# Substitutions in a minibinder against an ABM domain-containing protein

The target is an ABM domain-containing protein from Mycobacteriaceae.

Target sequence: MTVTVILELRFKPDEVAAGRELMGRALQDTRAFDGNVRTDVLVDEDDEAHWLVYEIWETVEHDQAYRAFRAGEGKLTQLPPLLAAPPVKTRYVTSDI

Starting binder: SPAARRADQAWIDRWEIQFQRSVLARIARTMRDVRREMRTAGRGDRRELRREFNFLAATYNRLLRIHRAALRRIARRYQQQ

A model of the two together, with the target as the first chain:
Amino acid sequence: MTVTVILELRFKPDEVAAGRELMGRALQDTRAFDGNVRTDVLVDEDDEAHWLVYEIWETVEHDQAYRAFRAGEGKLTQLPPLLAAPPVKTRYVTSDI
Amino acid sequence: SPAARRADQAWIDRWEIQFQRSVLARIARTMRDVRREMRTAGRGDRRELRREFNFLAATYNRLLRIHRAALRRIARRYQQQ
């Protein structure tokens, strides 16, 4: 069963350009990672520093392997200094509504 | 400034450790759920669940090693201050 992950990012206003460059490269790896079905960046139309990274993974295990990668070997050490607040990550299941 | 860089490094270190702990805890929780599901699964489903469990365990163990190394590295950084 697929899972959906929404990662909320809030950049410092003067770091949005750096954030776009960094995340553009990082998300290439994300989209290539085993089990990534899709990954989209949604930018708040009223606040260019406020993003949602919308991810769909084939399974919970694929999501967890990717998170373990980013928590360890693939950590993005340049990202936290660009943020105004810690990232917020929430995992969802698709409703049959 | 050097003070600002030290503050950034401390913040980054704390976030790394916290993120690693969160991921480890979530994997462990999923492993418990998979084990529970195996208790009532049919033979074919149990084999698939065992594969999932083993995958999660390998992932957990790799991150745990990195986490322990990070704790040691970070501890050393602040012992010289």
């Amino acid at each position: 069963m697929t899972v959906t992950v929404i990662l909320e990012l809030r950049f410092k206003p003067d770091e949005v350009a750096a954030g776009r460059e960094l995340m553009g490269r990082a998300l290439q790896d994300t989209r290539a990672f085993d089990g990534n079905v899709r990954t989209d960046v949604l930018v708040d139309e009223d606040d260019e520093a406020h993003w949602l990274v919308y991810e769909i993974w084939e399974t919970v295990e694929h999501d967890q392997a990717y998170r373990a990668f980013r928590a360890g070997e693939g950590k993005l050490t340049q990202l936290p200094p660009l943020l105004a607040a810690p990232p917020v990550k929430t995992r969802y299941v698709t409703s049959d509504i | 400034s050097p003070a600002a860089r030290r503050a950034d490094q401390a913040w980054i270190d704390r976030w790394e450790i916290q993120f690693q702990r969160s991921v480890l805890a979530r994997i462990a929780r999923t492993m418990r759920d998979v084990r529970r599901e195996m208790r009532t699964a049919g033979r074919g489903d149990r084999r698939e669940l065992r594969r999932e469990f083993n995958f999660l365990a390998a992932t957990y163990n790799r991150l745990l090693r990195i986490h322990r190394a990070a704790l040691r590295r970070i501890a050393r950084r602040y012992q010289q201050q």

All structures and outcomes here are computed predictions, not experimental measurements.

## L56->V/L63->D

Q: In the binder's second helix, L56 rests on target E61, and L63 on target A68 and A71. Good or bad for predicted binding: L56->V/L63->D?

A: Very bad, so the start remains our working design. The mutant cannot be placed reliably on the target. Burying a charge against two alanines is a plausible cause, though the valine may contribute.

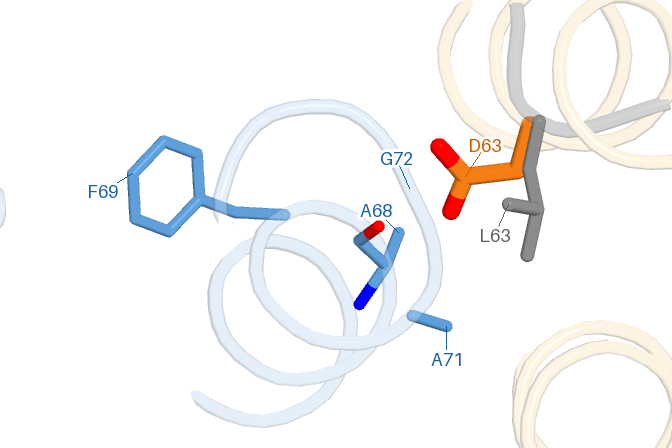
L63->D overlaid on the starting pose near target A68 and A71, with the old side chain gray, the new one orange and target residues blue. Dashes in these pictures mark polar contacts in a single prediction; the text counts only contacts that most of the models share.

## I27->L/E52->R

Q: Binder I27 touches target Q64, while binder E52 lies against another acid, target E61. Is the I27->L/E52->R mutant predicted to be a stronger binder?

A: Yes, stronger, and both substitutions enter the working design. L27 still touches Q64, and R52 forms a salt bridge with E61. Turning repulsion into attraction probably helps, although binder R26 also gains contacts, including a salt bridge with target D63.

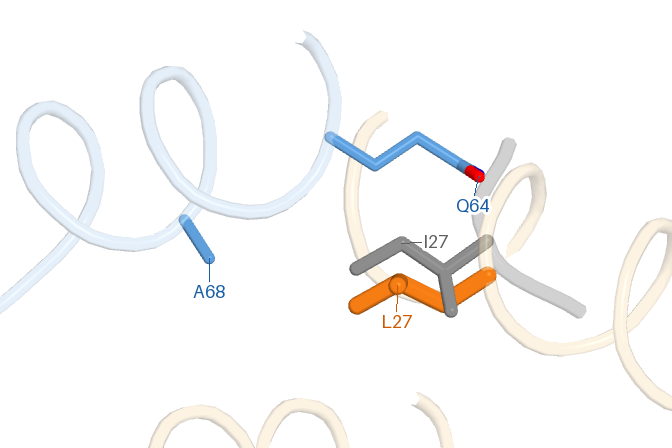
I27->L beside target Q64 and A68.

## F19->W/V23->Q

Q: In the binder's first helix, F19 covers target R70 and A71, and V23 meets target R67 and A68. Is the computed effect of F19->W/V23->Q on affinity positive, negative, or null?

A: Negative, so neither is kept. W19 shifts to target R67 and K89, which Q23 only grazes, and binder Q20 loses its hydrogen bond to the A71 backbone. The larger side chains may unseat this stretch of helix.

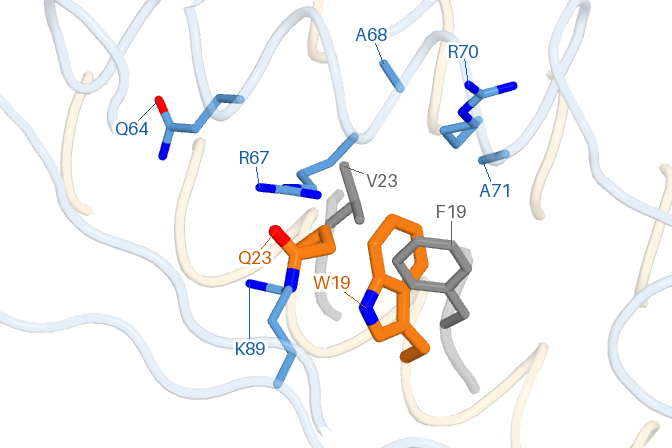
F19->W/V23->Q among target R67, A68, R70, A71 and K89.

## Q20->W/T30->Y

Q: Binder Q20 hydrogen-bonds to the backbone of target A71, and binder T30 to target Q64. What's Q20->W/T30->Y likely to do to binding?

A: It is predicted to diminish it greatly, and the working design stands. No trustworthy bound structure emerges, so we can only infer that one or both bulky rings fit poorly where smaller polar groups sit.

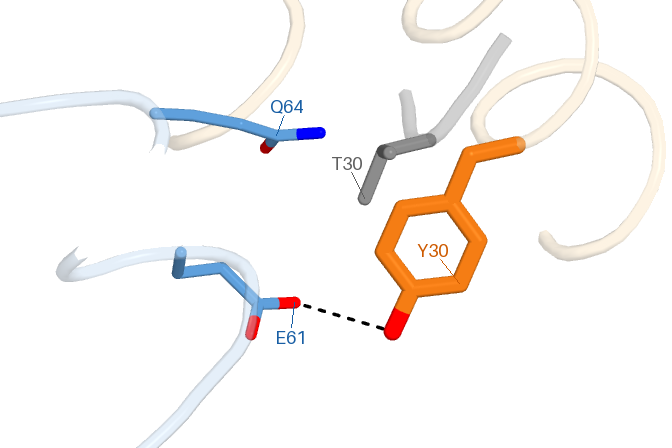
T30->Y near target E61 and Q64.

## V23->L/R26->L

Q: Binder V23 sits against target R67 and A68. Binder R26 pairs with target D63 and touches target Q64 and the like-charged R91. I'm curious: does V23->L/R26->L leave the target bound more firmly in the prediction?

A: No, less firmly, and both are dropped. L23 adds contact with Q64, while L26 still touches Q64 and R91. The salt bridge to D63 disappears, as do hydrogen bonds to target Q64 and A71, which may outweigh the added packing.

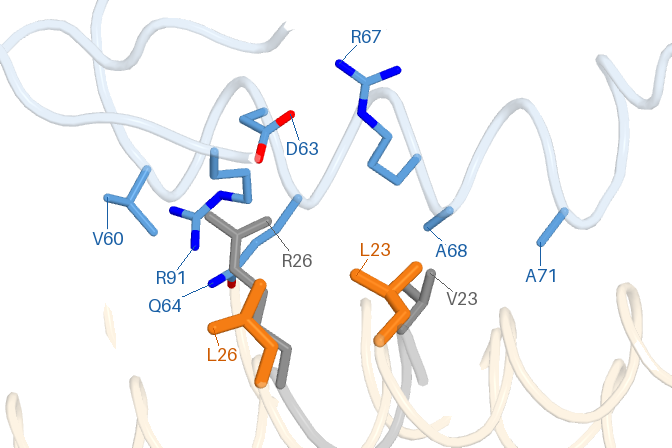
V23->L/R26->L with target D63, Q64, R67, A68 and R91.

## W11->F/E16->Y

Q: Binder W11 leans on target P80 and P86, and binder E16 forms a salt bridge with target K75. Were the binder to carry W11->F/E16->Y, how would it fare relative to the working design?

A: Better, by prediction, and both carry forward. F11 keeps P80. Y16 spreads across target A71, K75, L76, T77 and P80 and hydrogen-bonds to the L76 backbone. A ring nestled against this loop plausibly offers more than an exposed salt bridge, though its effect is not separated from that of F11.

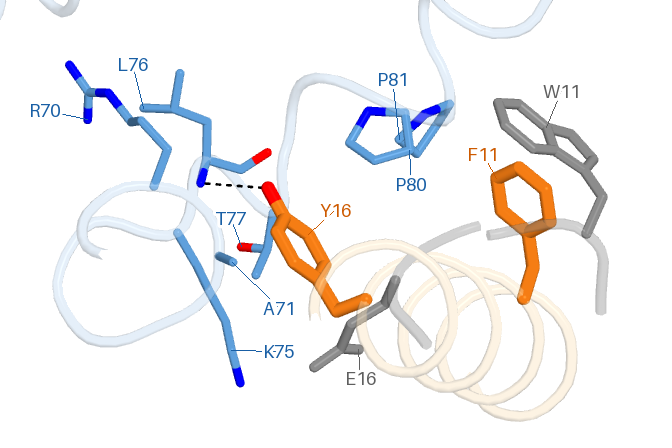
W11->F/E16->Y along target K75, L76, T77 and P80.

## D8->Q/R26->D

Q: Binder D8 has no steady partner. Binder R26 hydrogen-bonds through its backbone to target Q64 but lies near the positive target R91. Good or bad for predicted binding: D8->Q/R26->D?

A: Good, and this becomes the working design. Q8 reaches target P81. D26 keeps the backbone bond, adds another hydrogen bond to Q64 and forms a salt bridge with R91. Again, matching opposite charges is a likely contributor.

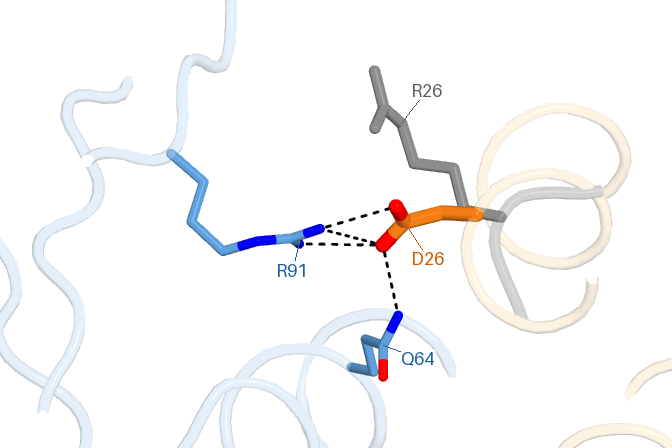
R26->D beside target Q64 and R91.

## V23->G/T30->R

Q: Binder V23 contacts target R67 and A68, and binder T30 hydrogen-bonds to target Q64. Is the V23->G/T30->R mutant a stronger binder?

A: No, it is predicted to be far weaker and is set aside. G23 makes no lasting contact. R30 lies on target V60 and Q64 without the hydrogen bond and brings positive charge near target R91. Lost packing and repulsion could both matter.

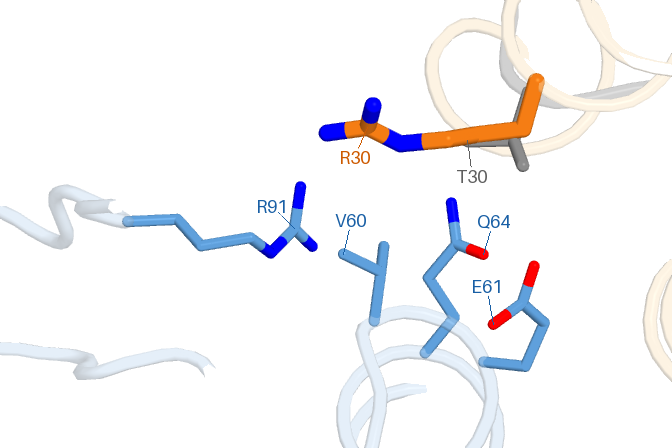
T30->R among target V60, Q64 and R91.

## V23->E/T59->W

Q: Binder V23 rests on target R67 and A68, while binder T59 only brushes target Q64, A65 and A68. Is the computed effect of V23->E/T59->W on affinity positive, negative, or null?

A: Null, so the working design is unchanged. E23 keeps R67 but loses A68, and W59 settles against target F33, A65, A68 and F69. The positive R67 may make glutamate tolerable, although no salt bridge appears.

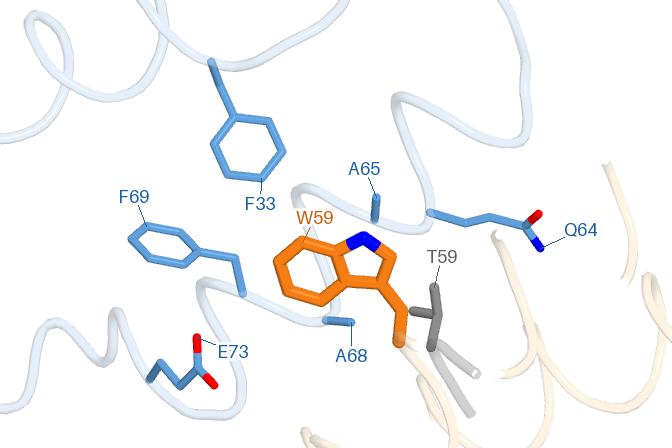
T59->W facing target F33, A65, A68 and F69.

## L27->G/L63->M

Q: Binder L27 touches target Q64, and binder L63 covers target A68 and A71. What's L27->G/L63->M likely to do to modelled binding?

A: Likely nothing, and neither is adopted. G27 nearly loses Q64, suggesting that the leucine contributes little. M63 covers the same alanines, as we might expect of another flexible, nonpolar side chain.

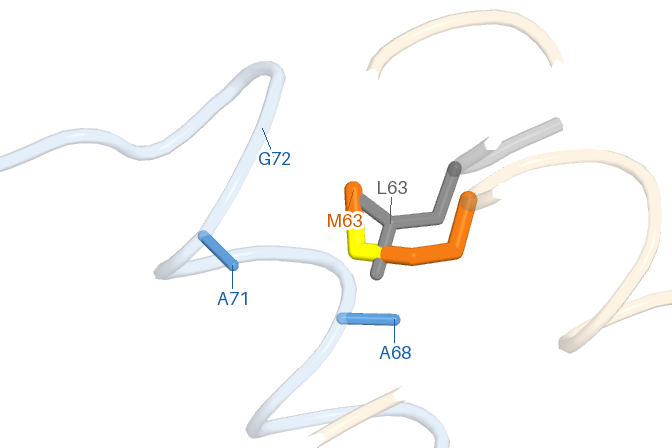
L63->M near target A68, A71 and G72.

## I12->T/T59->W

Q: Binder I12 contacts target T77 and P81, and binder T59 skims target Q64, A65 and A68. I'd appreciate your insight: should we expect I12->T/T59->W to hold the target more firmly than the working design does?

A: No, about as firmly in the prediction, so neither stays. T12 keeps only T77, while W59 again reaches target F33, A65, A68 and F69. Either the tryptophan's extra contact adds little, or its companion substitution offsets it in both mutants.

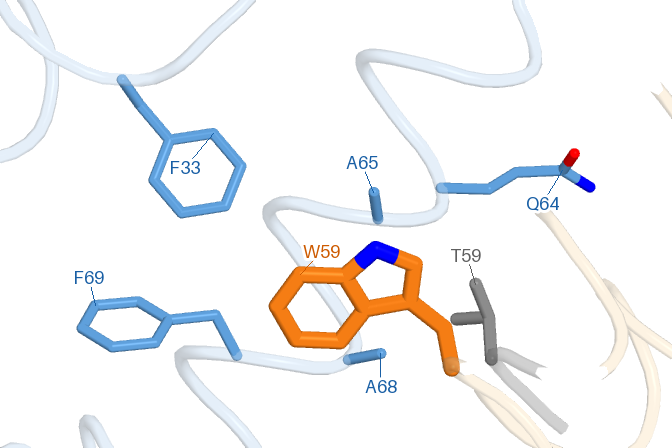
T59->W with target F33, Q64, A65, A68 and F69.

## F19->W/L27->H

Q: Binder F19 lies over target R70 and A71, and binder L27 against target Q64. Were the binder to carry F19->W/L27->H, how would it fare?

A: Worse than the working design, by prediction, so both are discarded. W19 keeps A71 but trades R70 for target K89, and H27 still touches Q64. Both mutants containing W19 lose ground, suggesting that its ring is too large, though neither isolates it.

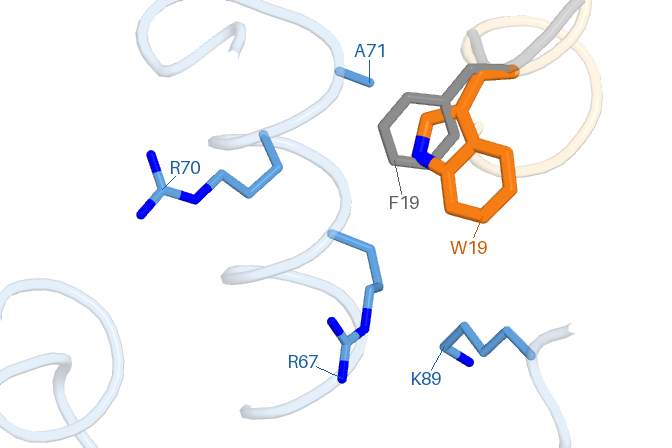
F19->W among target R67, R70, A71 and K89.

## W15->F/Q20->S

Q: Binder W15 presses against target P80 and P87, and binder Q20 hydrogen-bonds to the backbone of target A71. Good or bad for predicted binding: W15->F/Q20->S?

A: Neither good nor bad, and the working design stands. F15 keeps both prolines, so a smaller aromatic ring seems sufficient. S20 hardly reaches A71, which suggests that the hydrogen bond is dispensable here.

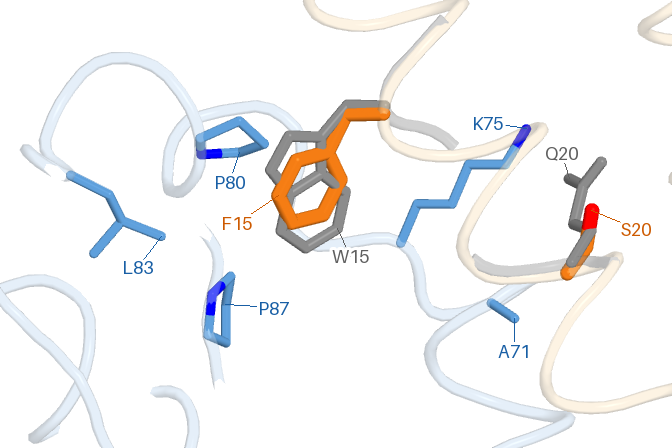
W15->F/Q20->S near target A71, P80 and P87.

## Q8->M/F19->V

Q: Binder Q8 touches target P81, and binder F19 meets target R70 and A71. Is the Q8->M/F19->V mutant a stronger binder?

A: No, it is predicted to bind about as well and is not kept. M8 retains P81, V19 retains only A71, and binder W15 picks up target L83. A smaller nonpolar residue apparently serves at position 19, even without R70.

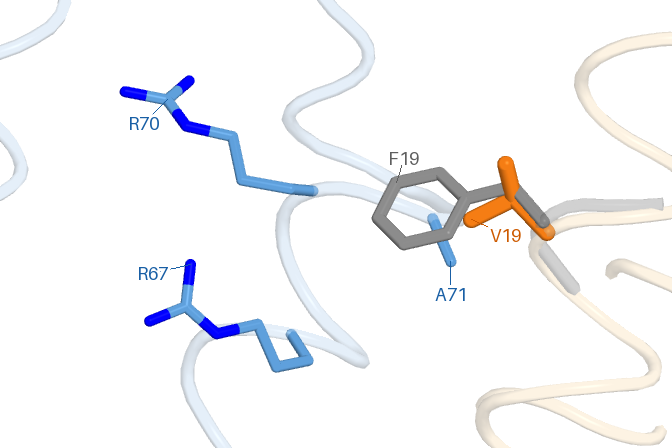
F19->V beside target R67, R70 and A71.

## D26->S/L56->Y

Q: Binder D26 hydrogen-bonds to target Q64 and pairs with target R91, while binder L56 rests on target E61. Is the expected effect of D26->S/L56->Y on affinity positive, negative, or null?

A: Negative, so D26 and L56 remain. Y56 hydrogen-bonds to E61 and Q64, and S26 still bonds to Q64, but the R91 salt bridge is gone. The new bonds, which must compete with water, may not repay that loss.

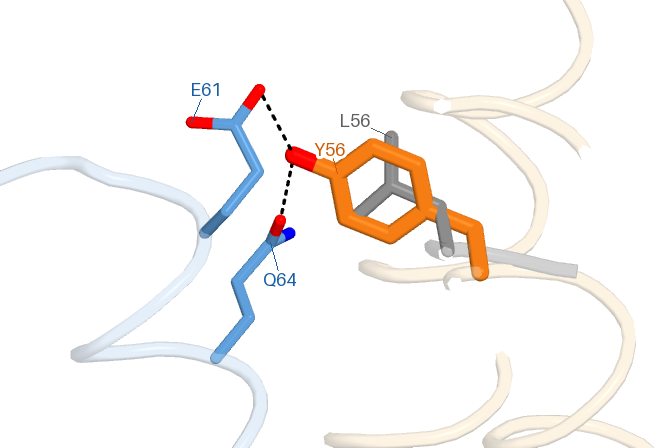
L56->Y next to target E61 and Q64.

## Y16->M/F19->D

Q: Binder Y16 spans target A71, K75, L76, T77 and P80, and binder F19 covers target R70 and A71. What's Y16->M/F19->D likely to do to modelled binding?

A: Likely diminish it, and neither carries forward. M16 touches only K75 and lacks the hydrogen bond to the L76 backbone. D19 keeps A71 and forms a salt bridge with K75, which apparently cannot replace what the rings provide.

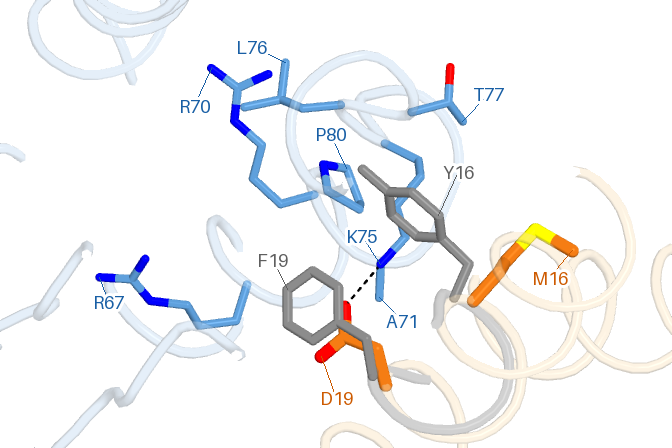
Y16->M/F19->D with target R70, A71, K75, L76, T77 and P80.

## Y16->E/L27->T

Q: Binder Y16 lies along the target loop, bonded to its backbone at L76, and binder L27 touches target Q64. I'm curious: is Y16->E/L27->T predicted to leave the target bound more firmly?

A: No, less firmly, so the working design holds. E16 regains the salt bridge with target K75 but gives up the rest of the loop, and T27 scarcely meets Q64. Since glycine is tolerated at binder position 27, losing the tyrosine is the likelier cause.

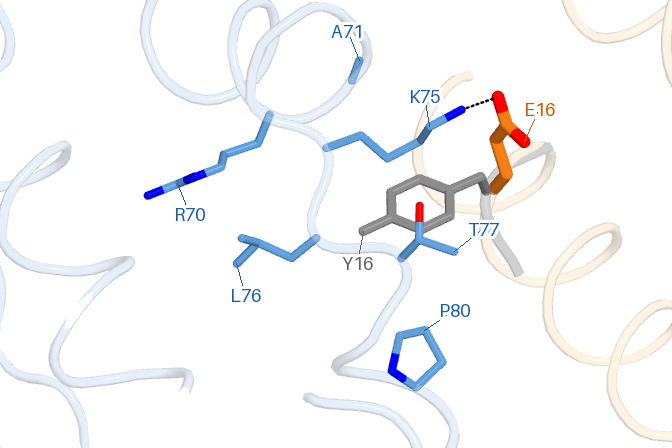
Y16->E along target K75, L76, T77 and P80.

## The final design

The best design overall carries D8->Q/W11->F/E16->Y/R26->D/I27->L/E52->R and is predicted to bind far better than the start.

Final sequence: SPAARRAQQAFIDRWYIQFQRSVLADLARTMRDVRREMRTAGRGDRRELRRRFNFLAATYNRLLRIHRAALRRIARRYQQQ

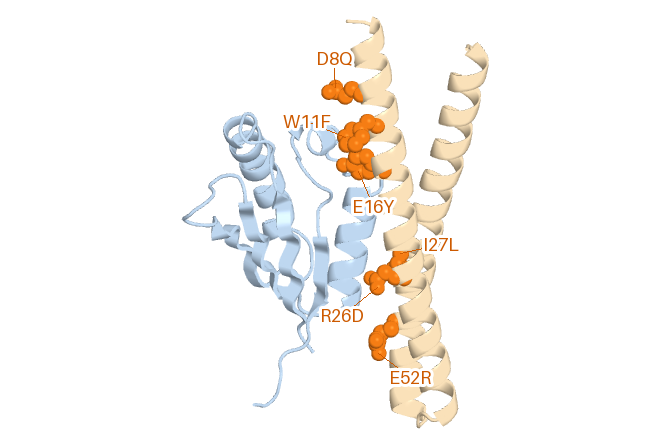
The whole final complex, with the target pale blue, the binder pale orange and side chains that differ from the start as orange spheres.

## What this target wants from a binder

Because the substitutions come in pairs, each position's role is an inference. The predictions favor tyrosine at binder position 16, covering the target loop from K75 to P80 and bonding to its backbone. They also favor complementary charges: binder D26 opposite target R91, and binder R52 opposite target E61.

Against the target helix around A68 and A71, they favor moderately sized nonpolar binder residues: phenylalanine or valine at 19, leucine or methionine at 63, and valine at 23, where glutamate is tolerated alongside W59. The small, polar binder T30 suits target Q64, and aromatic rings at binder positions 11 and 15 suit the target's prolines. Binder positions 8, 12, 27 and 59 allow some variation.

In the binder, the predictions argue against tryptophan at 19 or 20, bulky residues at 30, aspartate at 63 and glycine at 23. Leucine remains the safest choice at 56. Extra contact alone does not ensure better predicted binding, so preserve the tyrosine and the matched charges first.